# Tuning a minibinder against an addiction module antidote protein

The target was an addiction module antidote protein from Gammaproteobacteria, or possibly one domain of it. The site lay mostly on helices near its N-terminus and the loops between them, a surface mixing aromatic and aliphatic side chains with charged ones.

Target sequence: MGKTAEFKTSDYLQSEQDRAEYLKVALESNDDKLILLAMREIIDSMGGMSQLSQDTGLARESLYRTLSKKGNPRFDTLIKLLDYIGLEIDFIPKHKKAV

The starting minibinder, 78 residues long: EPEYTIDDIIDVIKEEVGDDVDEDELREELREIISGPVDFNFVYDPDRDTEDYYYLSLLYRVDGRFKHATVKAKKVKQ

Structure prediction before any mutation:
Amino acid sequence: MGKTAEFKTSDYLQSEQDRAEYLKVALESNDDKLILLAMREIIDSMGGMSQLSQDTGLARESLYRTLSKKGNPRFDTLIKLLDYIGLEIDFIPKHKKAV
Amino acid sequence: EPEYTIDDIIDVIKEEVGDDVDEDELREELREIISGPVDFNFVYDPDRDTEDYYYLSLLYRVDGRFKHATVKAKKVKQ
Repeated sequence: MGKTAEFKTSDYLQSEQDRAEYLKVALESNDDKLILLAMREIIDSMGGMSQLSQDTGLARESLYRTLSKKGNPRFDTLIKLLDYIGLEIDFIPKHKKAV
Repeated sequence: EPEYTIDDIIDVIKEEVGDDVDEDELREELREIISGPVDFNFVYDPDRDTEDYYYLSLLYRVDGRFKHATVKAKKVKQ
């Protein structure tokens, strides 16, 4: 039984809380490719790259490249994306987490 | 039903990295982190390949929670 490369993650990403948890788990992996995957899945749950481009004014072709498996988003792009998906950066001291 | 068995996960991984995967070893790796059917996604980064292994990062959902894992897929050739 063959399945598509993507499951229906959007069914589990309907609230900002679920999106935050998904991205948090991806960040805990320390794998930037997995983090980019998580961001793509969240964007897809919110209407995809076309809607993101319309809402932010960022060029659609640039967004596909930036969020691809080989993408490396600029910091200003990352901030705009996090704001779009309803998340903000919070800093936790690393020595506190090393316990 | 969108949930994947471990054998389904192996098939999807092989579609991405290639057929030269030791399925028995990969099955044992997956059993250590996944106990039943799950919803999952993954990335393969060929820059992390070694002579003996492909490395994959999984995002999956079990018991209503998201989890991540790194899985190594042993290559079947000398």

The binder laid its strands across the target's Tyr22, Val25 and Leu34, while its loops reached Tyr12, Asp31 and Lys33. Each round made substitutions in the best binder so far, called the parent. All structures and changes in binding came from computation, not experiment.

## Round 1: D45N

After D45N, the binder showed a predicted gain in affinity over the starting design. Asp45, in a binder loop, had packed against the target's Lys33. Asn45 kept that contact and also packed against and hydrogen-bonded to the target's Asp31. A neutral amide can donate a hydrogen bond where a carboxylate would be repelled, which probably explains the gain. D45N was carried forward.

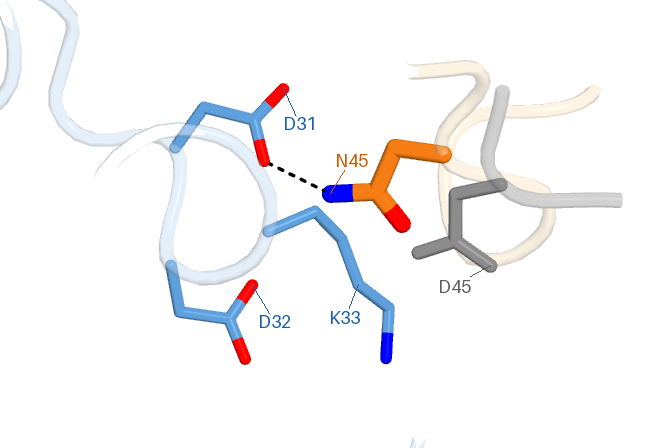
D45N beside target Asp31, Asp32 and Lys33, with the old side chain gray, the new one orange and target residues blue. Here and below, any dashes link polar atoms that lie close in one sampled model; a bond that most other predictions lack is treated as absent in the text.

## Round 2: L59W

There was reason to expect that L59W made binding much weaker. Leu59, on the binder's second strand, had sat against the target's Tyr22, Val25, Ala26 and Leu34. With tryptophan, the complex could not be modelled reliably. The indole was presumably too large for this hydrophobic patch, and leucine stayed.

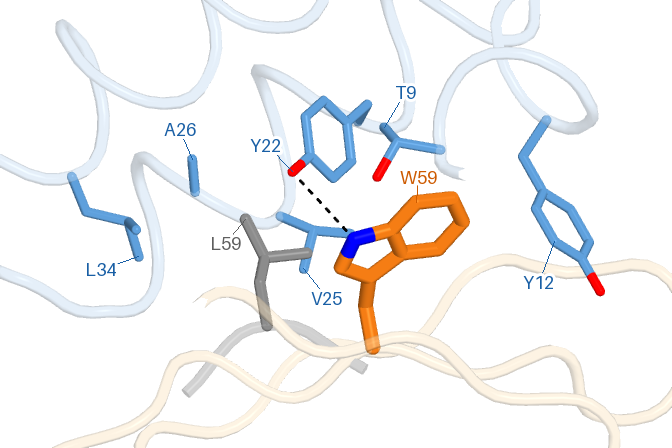
L59W with target Tyr22, Val25, Ala26 and Leu34.

## Round 3: L58M

The predicted outcome for L58M, compared with the parent, was a wash. Neighbouring side chains on a strand point in opposite directions, and at binder position 58 both leucine and methionine only grazed the target's Leu34. The parent was retained.

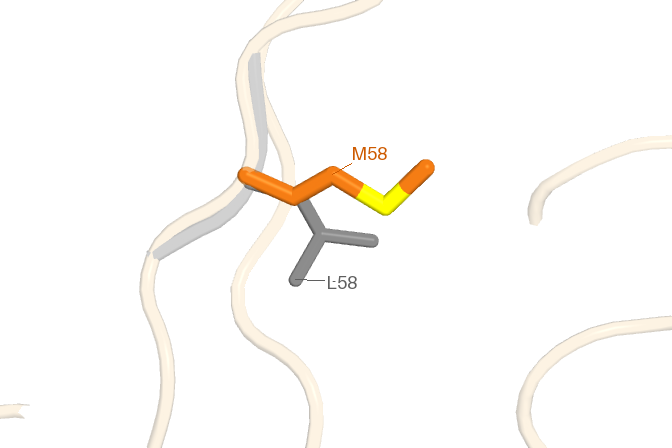
L58M, with no target residue near enough to draw.

## Round 4: N45Y

N45Y brought a large loss in predicted affinity. The binder's Asn45 had hydrogen-bonded to the target's Asp31 and packed on Lys33, whereas the tyrosine variant had no dependable placement on the target. A bulky ring probably could not fit where the short aspartate and asparagine had. Asn45 stayed.

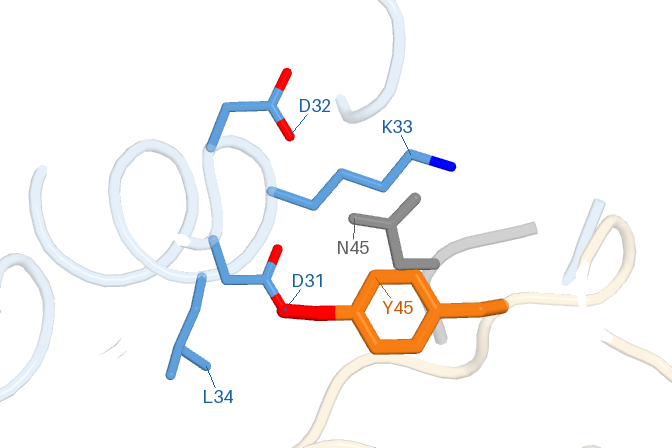
N45Y with target Asp31, Asp32, Lys33 and Leu34.

## Round 5: P2K, E3Q and R65P

Together, P2K, E3Q and R65P were expected to weaken binding. Near the binder's N-terminus, Pro2 had packed on the target's Lys8, which Lys2 only brushed; position 3 made no lasting contact either way. On the third strand, Pro65 lost arginine's marginal contact with the target's Glu21. The binder's Phe66 also stopped packing on Glu21, as did its Asn45 on the target's Asp31. Proline may have distorted the strand, but no substitution could be blamed individually, and all were dropped.

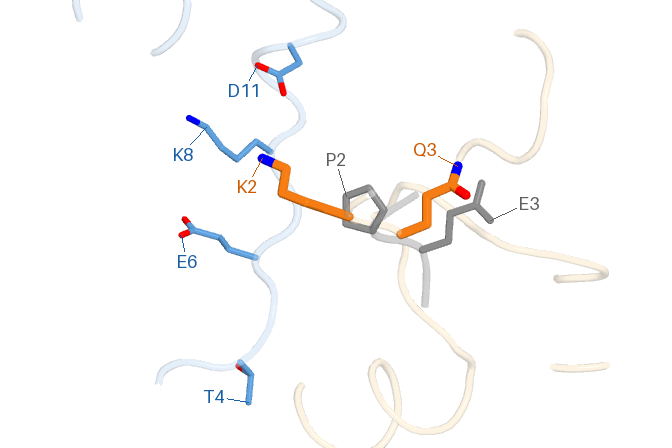
P2K and E3Q with target Thr4, Glu6, Lys8 and Asp11.

## Round 6: L59I

Set against the parent, L59I came out as a predicted gain. Isoleucine met the same target residues as leucine, namely Tyr22, Val25, Ala26 and Leu34, so the contacts alone did not explain it. Its β-branched side chain favors strands and may have fitted the patch more snugly without adding bulk. L59I joined the parent.

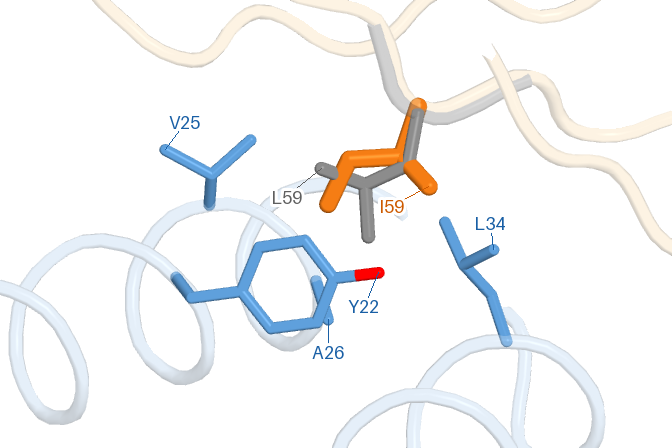
L59I with target Tyr22, Val25, Ala26 and Leu34.

## Round 7: Y4P, D39P and F42L

After Y4P, D39P and F42L, the modelled affinity rose above the parent's. In a binder loop, Asp39 had packed on the target's Phe7 and hydrogen-bonded to Tyr12; Pro39 instead packed on Lys8 and Tyr12. The binder's Pro4 grazed the target's Lys8, where Tyr4 had grazed Thr4, Ala5 and Glu6. On the first strand, Phe42 had packed on the target's Ala5, while Leu42 only skimmed Leu37.

Elsewhere, the binder's Asn41 traded packing on the target's Phe7 for Glu41, its Ile59 lost the target's Ala26, and its Asp47 came near the target's like-charged Asp32. The prolines may have stiffened their loops, but the credit belonged to the set, which was carried forward whole.

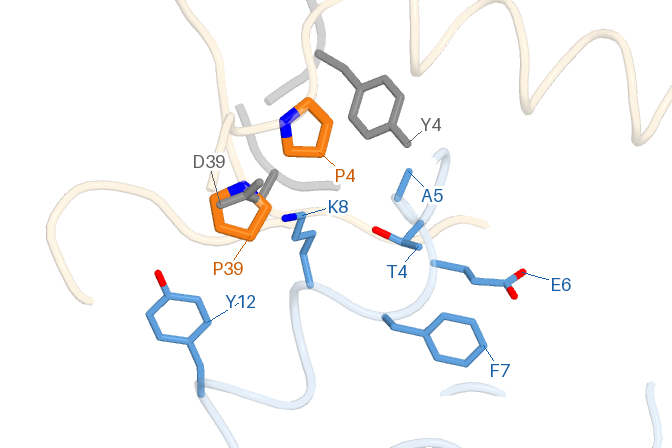
D39P and Y4P with target Thr4, Ala5, Glu6, Phe7, Lys8 and Tyr12.

## Round 8: S57A

S57A was expected to make binding neither stronger nor weaker. On the binder's second strand, alanine lost serine's hydrogen bond to the target's Asp31 but still packed on Asp31 and Leu34. That bond apparently added little, perhaps because it merely replaced one to water. The parent kept serine.

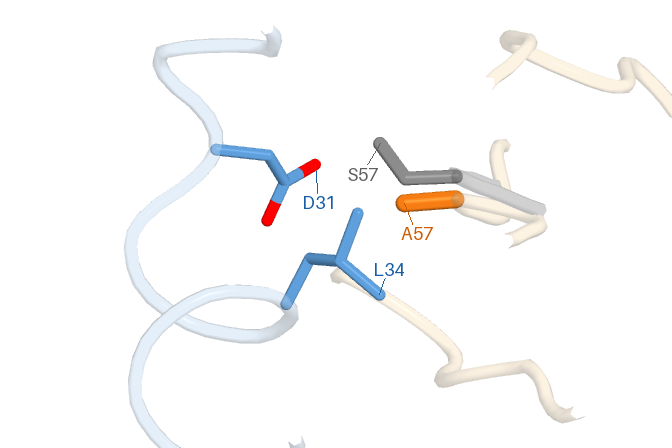
S57A with target Asp31 and Leu34.

## Round 9: F66A

The computed outcome for F66A was a large loss. Phe66, on the binder's third strand, had covered the target's Tyr12, Leu13, Glu21, Tyr22 and Val25, with a backbone hydrogen bond to Glu21. Alanine reached only Tyr22 and Val25, and the salt bridge from binder Arg65 to target Glu21 also disappeared. Removing the ring probably left a hydrophobic hollow unfilled, so F66A was discarded.

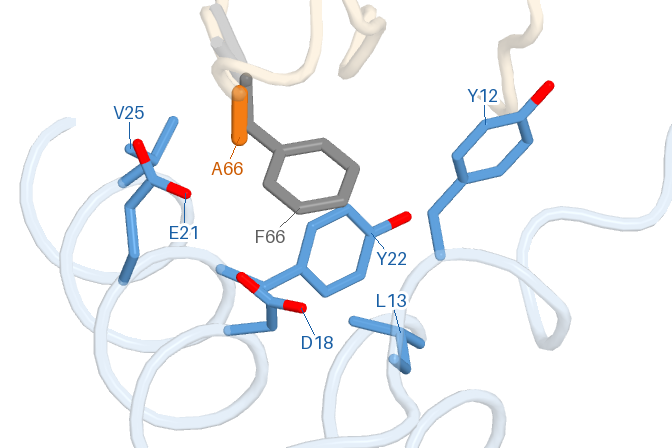
F66A with target Tyr12, Leu13, Glu21, Tyr22 and Val25.

## Round 10: E3L

With E3L, predicted affinity stayed level with the parent's. Glutamate and leucine alike made only glancing contact with the target's Tyr12. The binder's Arg65 lost its salt bridge to the target's Glu21, and its Asn41 stopped packing on the target's Glu41, suggesting that neither contact was essential. E3L was not kept.

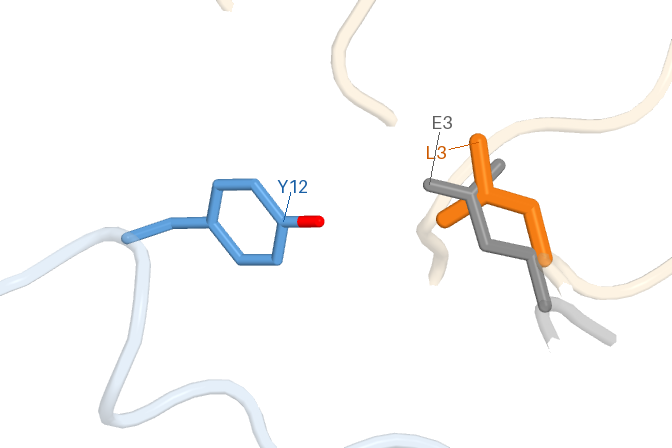
E3L with target Tyr12.

## Round 11: R31E, Y44Q and L58M

There was reason to expect little change in binding from R31E, Y44Q and L58M. Binder positions 31, on the second helix, and 58 had no sustained target contact before or after, and Gln44 brushed the target's Lys33 as Tyr44 had. Even a charge reversal was tolerated away from the interface. The parent stood.

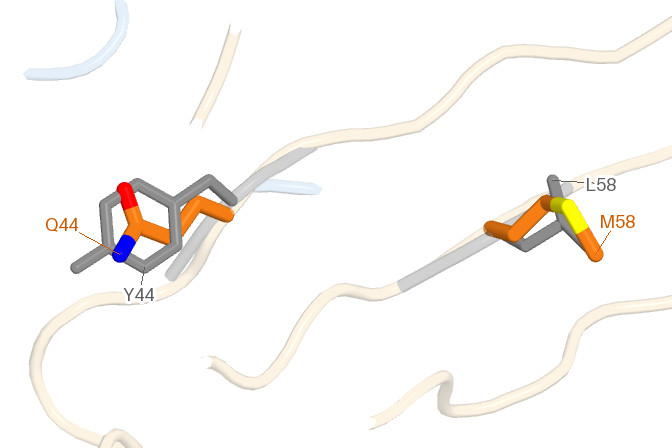
Y44Q and L58M, with no target residue within drawing range.

## Round 12: Y44Q, E51D and S57A

For Y44Q, E51D and S57A, the predicted result was a draw with the parent. Binder position 44 remained peripheral and loop position 51 stayed clear of the target. Ala57 again gave up the hydrogen bond to the target's Asp31, while the binder's Asn45 gained one to the target's Asp32. None was adopted.

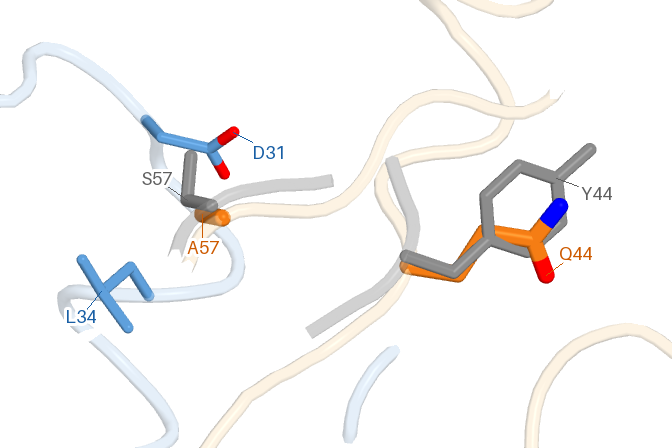
S57A and Y44Q with target Asp31 and Leu34.

## Round 13: E51D

After E51D alone, the binder matched the parent in modelled affinity. The substitution shortened an acidic loop side chain that had no stable target contact in either form, and it was set aside.

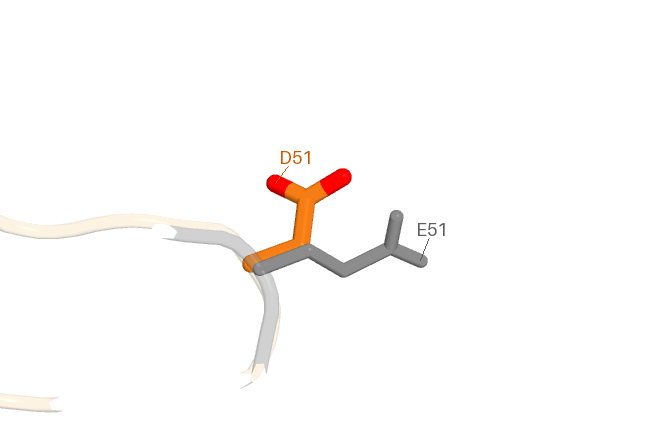
E51D, with no target residue close enough to show.

## Round 14: E1I, L42V and I59E

E1I, L42V and I59E were expected to make binding far weaker. No trustworthy model of the complex emerged. The binder's Glu1 and Leu42 had only skirted the target's Lys8 and Leu37, respectively, whereas its Ile59 had packed on the target's Tyr22, Val25 and Leu34. Burying a carboxylate there was the likeliest cause, although I59E was not tested alone. All were dropped.

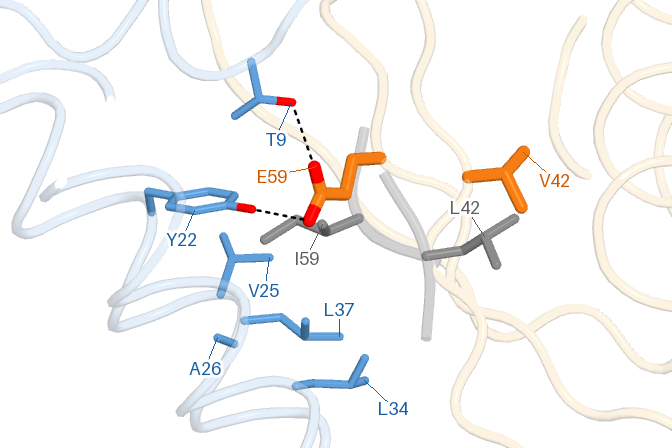
I59E and L42V with target Tyr22, Val25, Leu34 and Leu37.

## Round 15: E3L, I34L and S57A

The computed outcome for E3L, I34L and S57A was essentially no change. The binder's Leu3 grazed the target's Tyr12, loop position 34 stayed off the interface, and Ala57 kept its packing without the hydrogen bond. New packing of binder Glu15 on target Lys3 brought no evident benefit, and the parent remained.

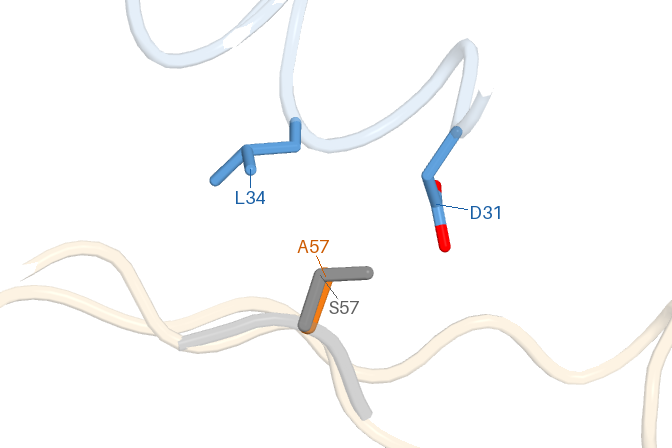
S57A with target Asp31 and Leu34.

## Round 16: E16R

After E16R, predicted affinity fell far below the parent's. Glu16, on the binder's first helix, had formed a salt bridge with the target's Lys69; arginine held no contact. The reversal probably turned attraction into repulsion, and a new salt bridge from binder Arg61 to target Asp18 did not compensate. Glu16 stayed.

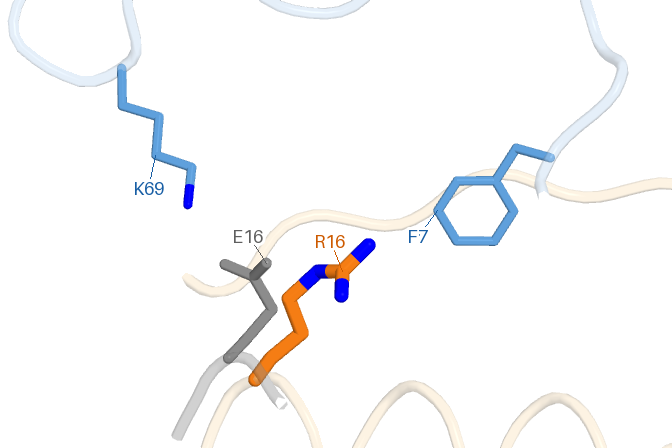
E16R with target Phe7 and Lys69.

## Round 17: F66W

F66W was expected to leave binding about as strong as before. The binder's Trp66 kept the packing on target Tyr12, Glu21, Tyr22 and Val25 and the backbone hydrogen bond to Glu21, exchanging Leu13 for Thr9. Given the alanine result, this position seemed to need a large side chain, with either ring serving. Phenylalanine was retained.

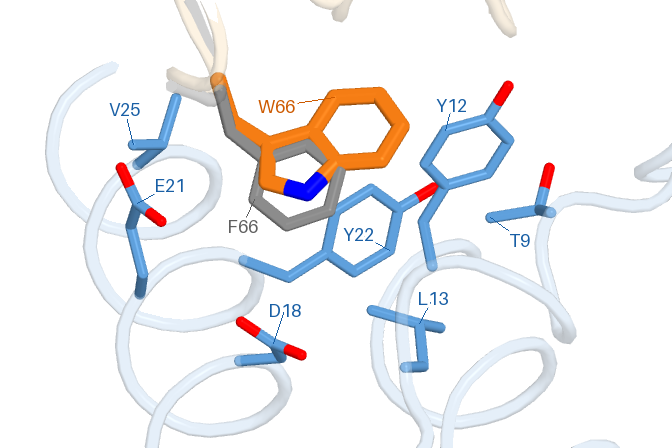
F66W with target Thr9, Tyr12, Leu13, Glu21, Tyr22 and Val25.

## Round 18: R48E

Compared with the parent, R48E was a heavy predicted loss. Arg48, in a binder loop, had packed on the target's Asp31 and formed a salt bridge with it. Glutamate did neither, and the binder's Asn45 lost its packing on the target's Asp31 and Lys33. Repulsion from this acidic stretch probably displaced the loop. R48E was discarded.

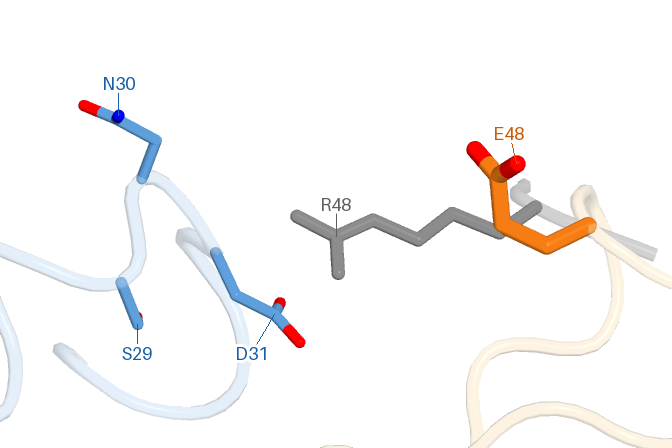
R48E with target Ser29, Asn30 and Asp31.

## Round 19: D47Y

After D47Y, the binder showed lower predicted affinity than the parent. Its Asp47 had sat near the target's Asp32, and tyrosine removed that like-charge pairing without making a lasting contact. Binder Asn41 also stopped packing on target Glu41, but that had been harmless in other rounds, so the contacts did not explain the loss. Aspartate may have helped shape the loop, and it stayed.

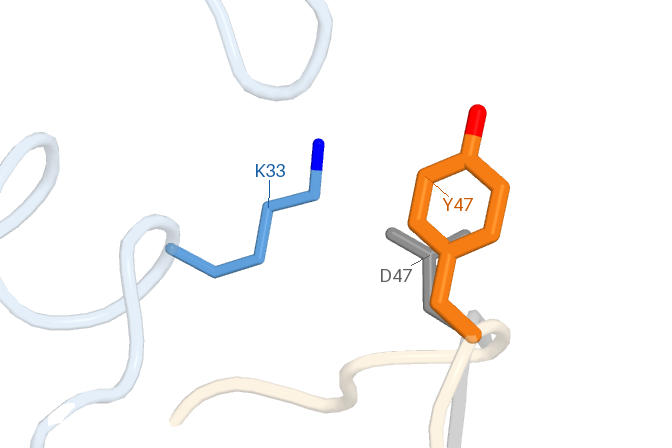
D47Y with target Lys33.

## What the target wants from a binder

The best design was the parent from round 7, carrying Y4P, D39P, F42L, D45N and L59I. It was predicted to bind far better than the starting design, with a confidently modelled interface.

Final sequence: EPEPTIDDIIDVIKEEVGDDVDEDELREELREIISGPVPFNLVYNPDRDTEDYYYLSLIYRVDGRFKHATVKAKKVKQ

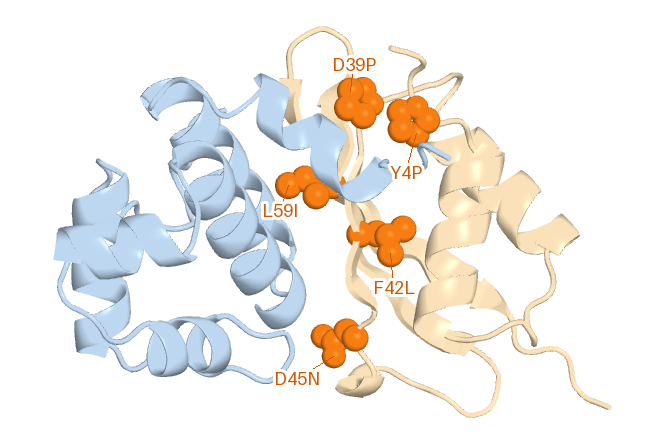
The final complex, with the target pale blue, the binder pale orange and side chains differing from the start as orange spheres.

The predictions favored a hydrophobic core on the binder's strands: a medium aliphatic residue at 59, preferably isoleucine, against the target's Tyr22, Val25 and Leu34, and an aromatic ring at 66 against its Tyr12, Tyr22 and Val25. Around that core they favored complementary polar groups, with binder Glu16 facing target Lys69, and binder Arg48 and the small, neutral Asn45 facing target Asp31. Binder Pro39 suited the target's Tyr12, although it was tested only alongside Pro4 and Leu42.

Binder positions 3, 44, 51, 57 and 58 tolerated the substitutions tried without predicted benefit. The predictions argued against bulky aromatics at 45 and 59, tyrosine at 47, alanine at 66, charge reversal at 16 or 48 and, less certainly, an acidic side chain at 59.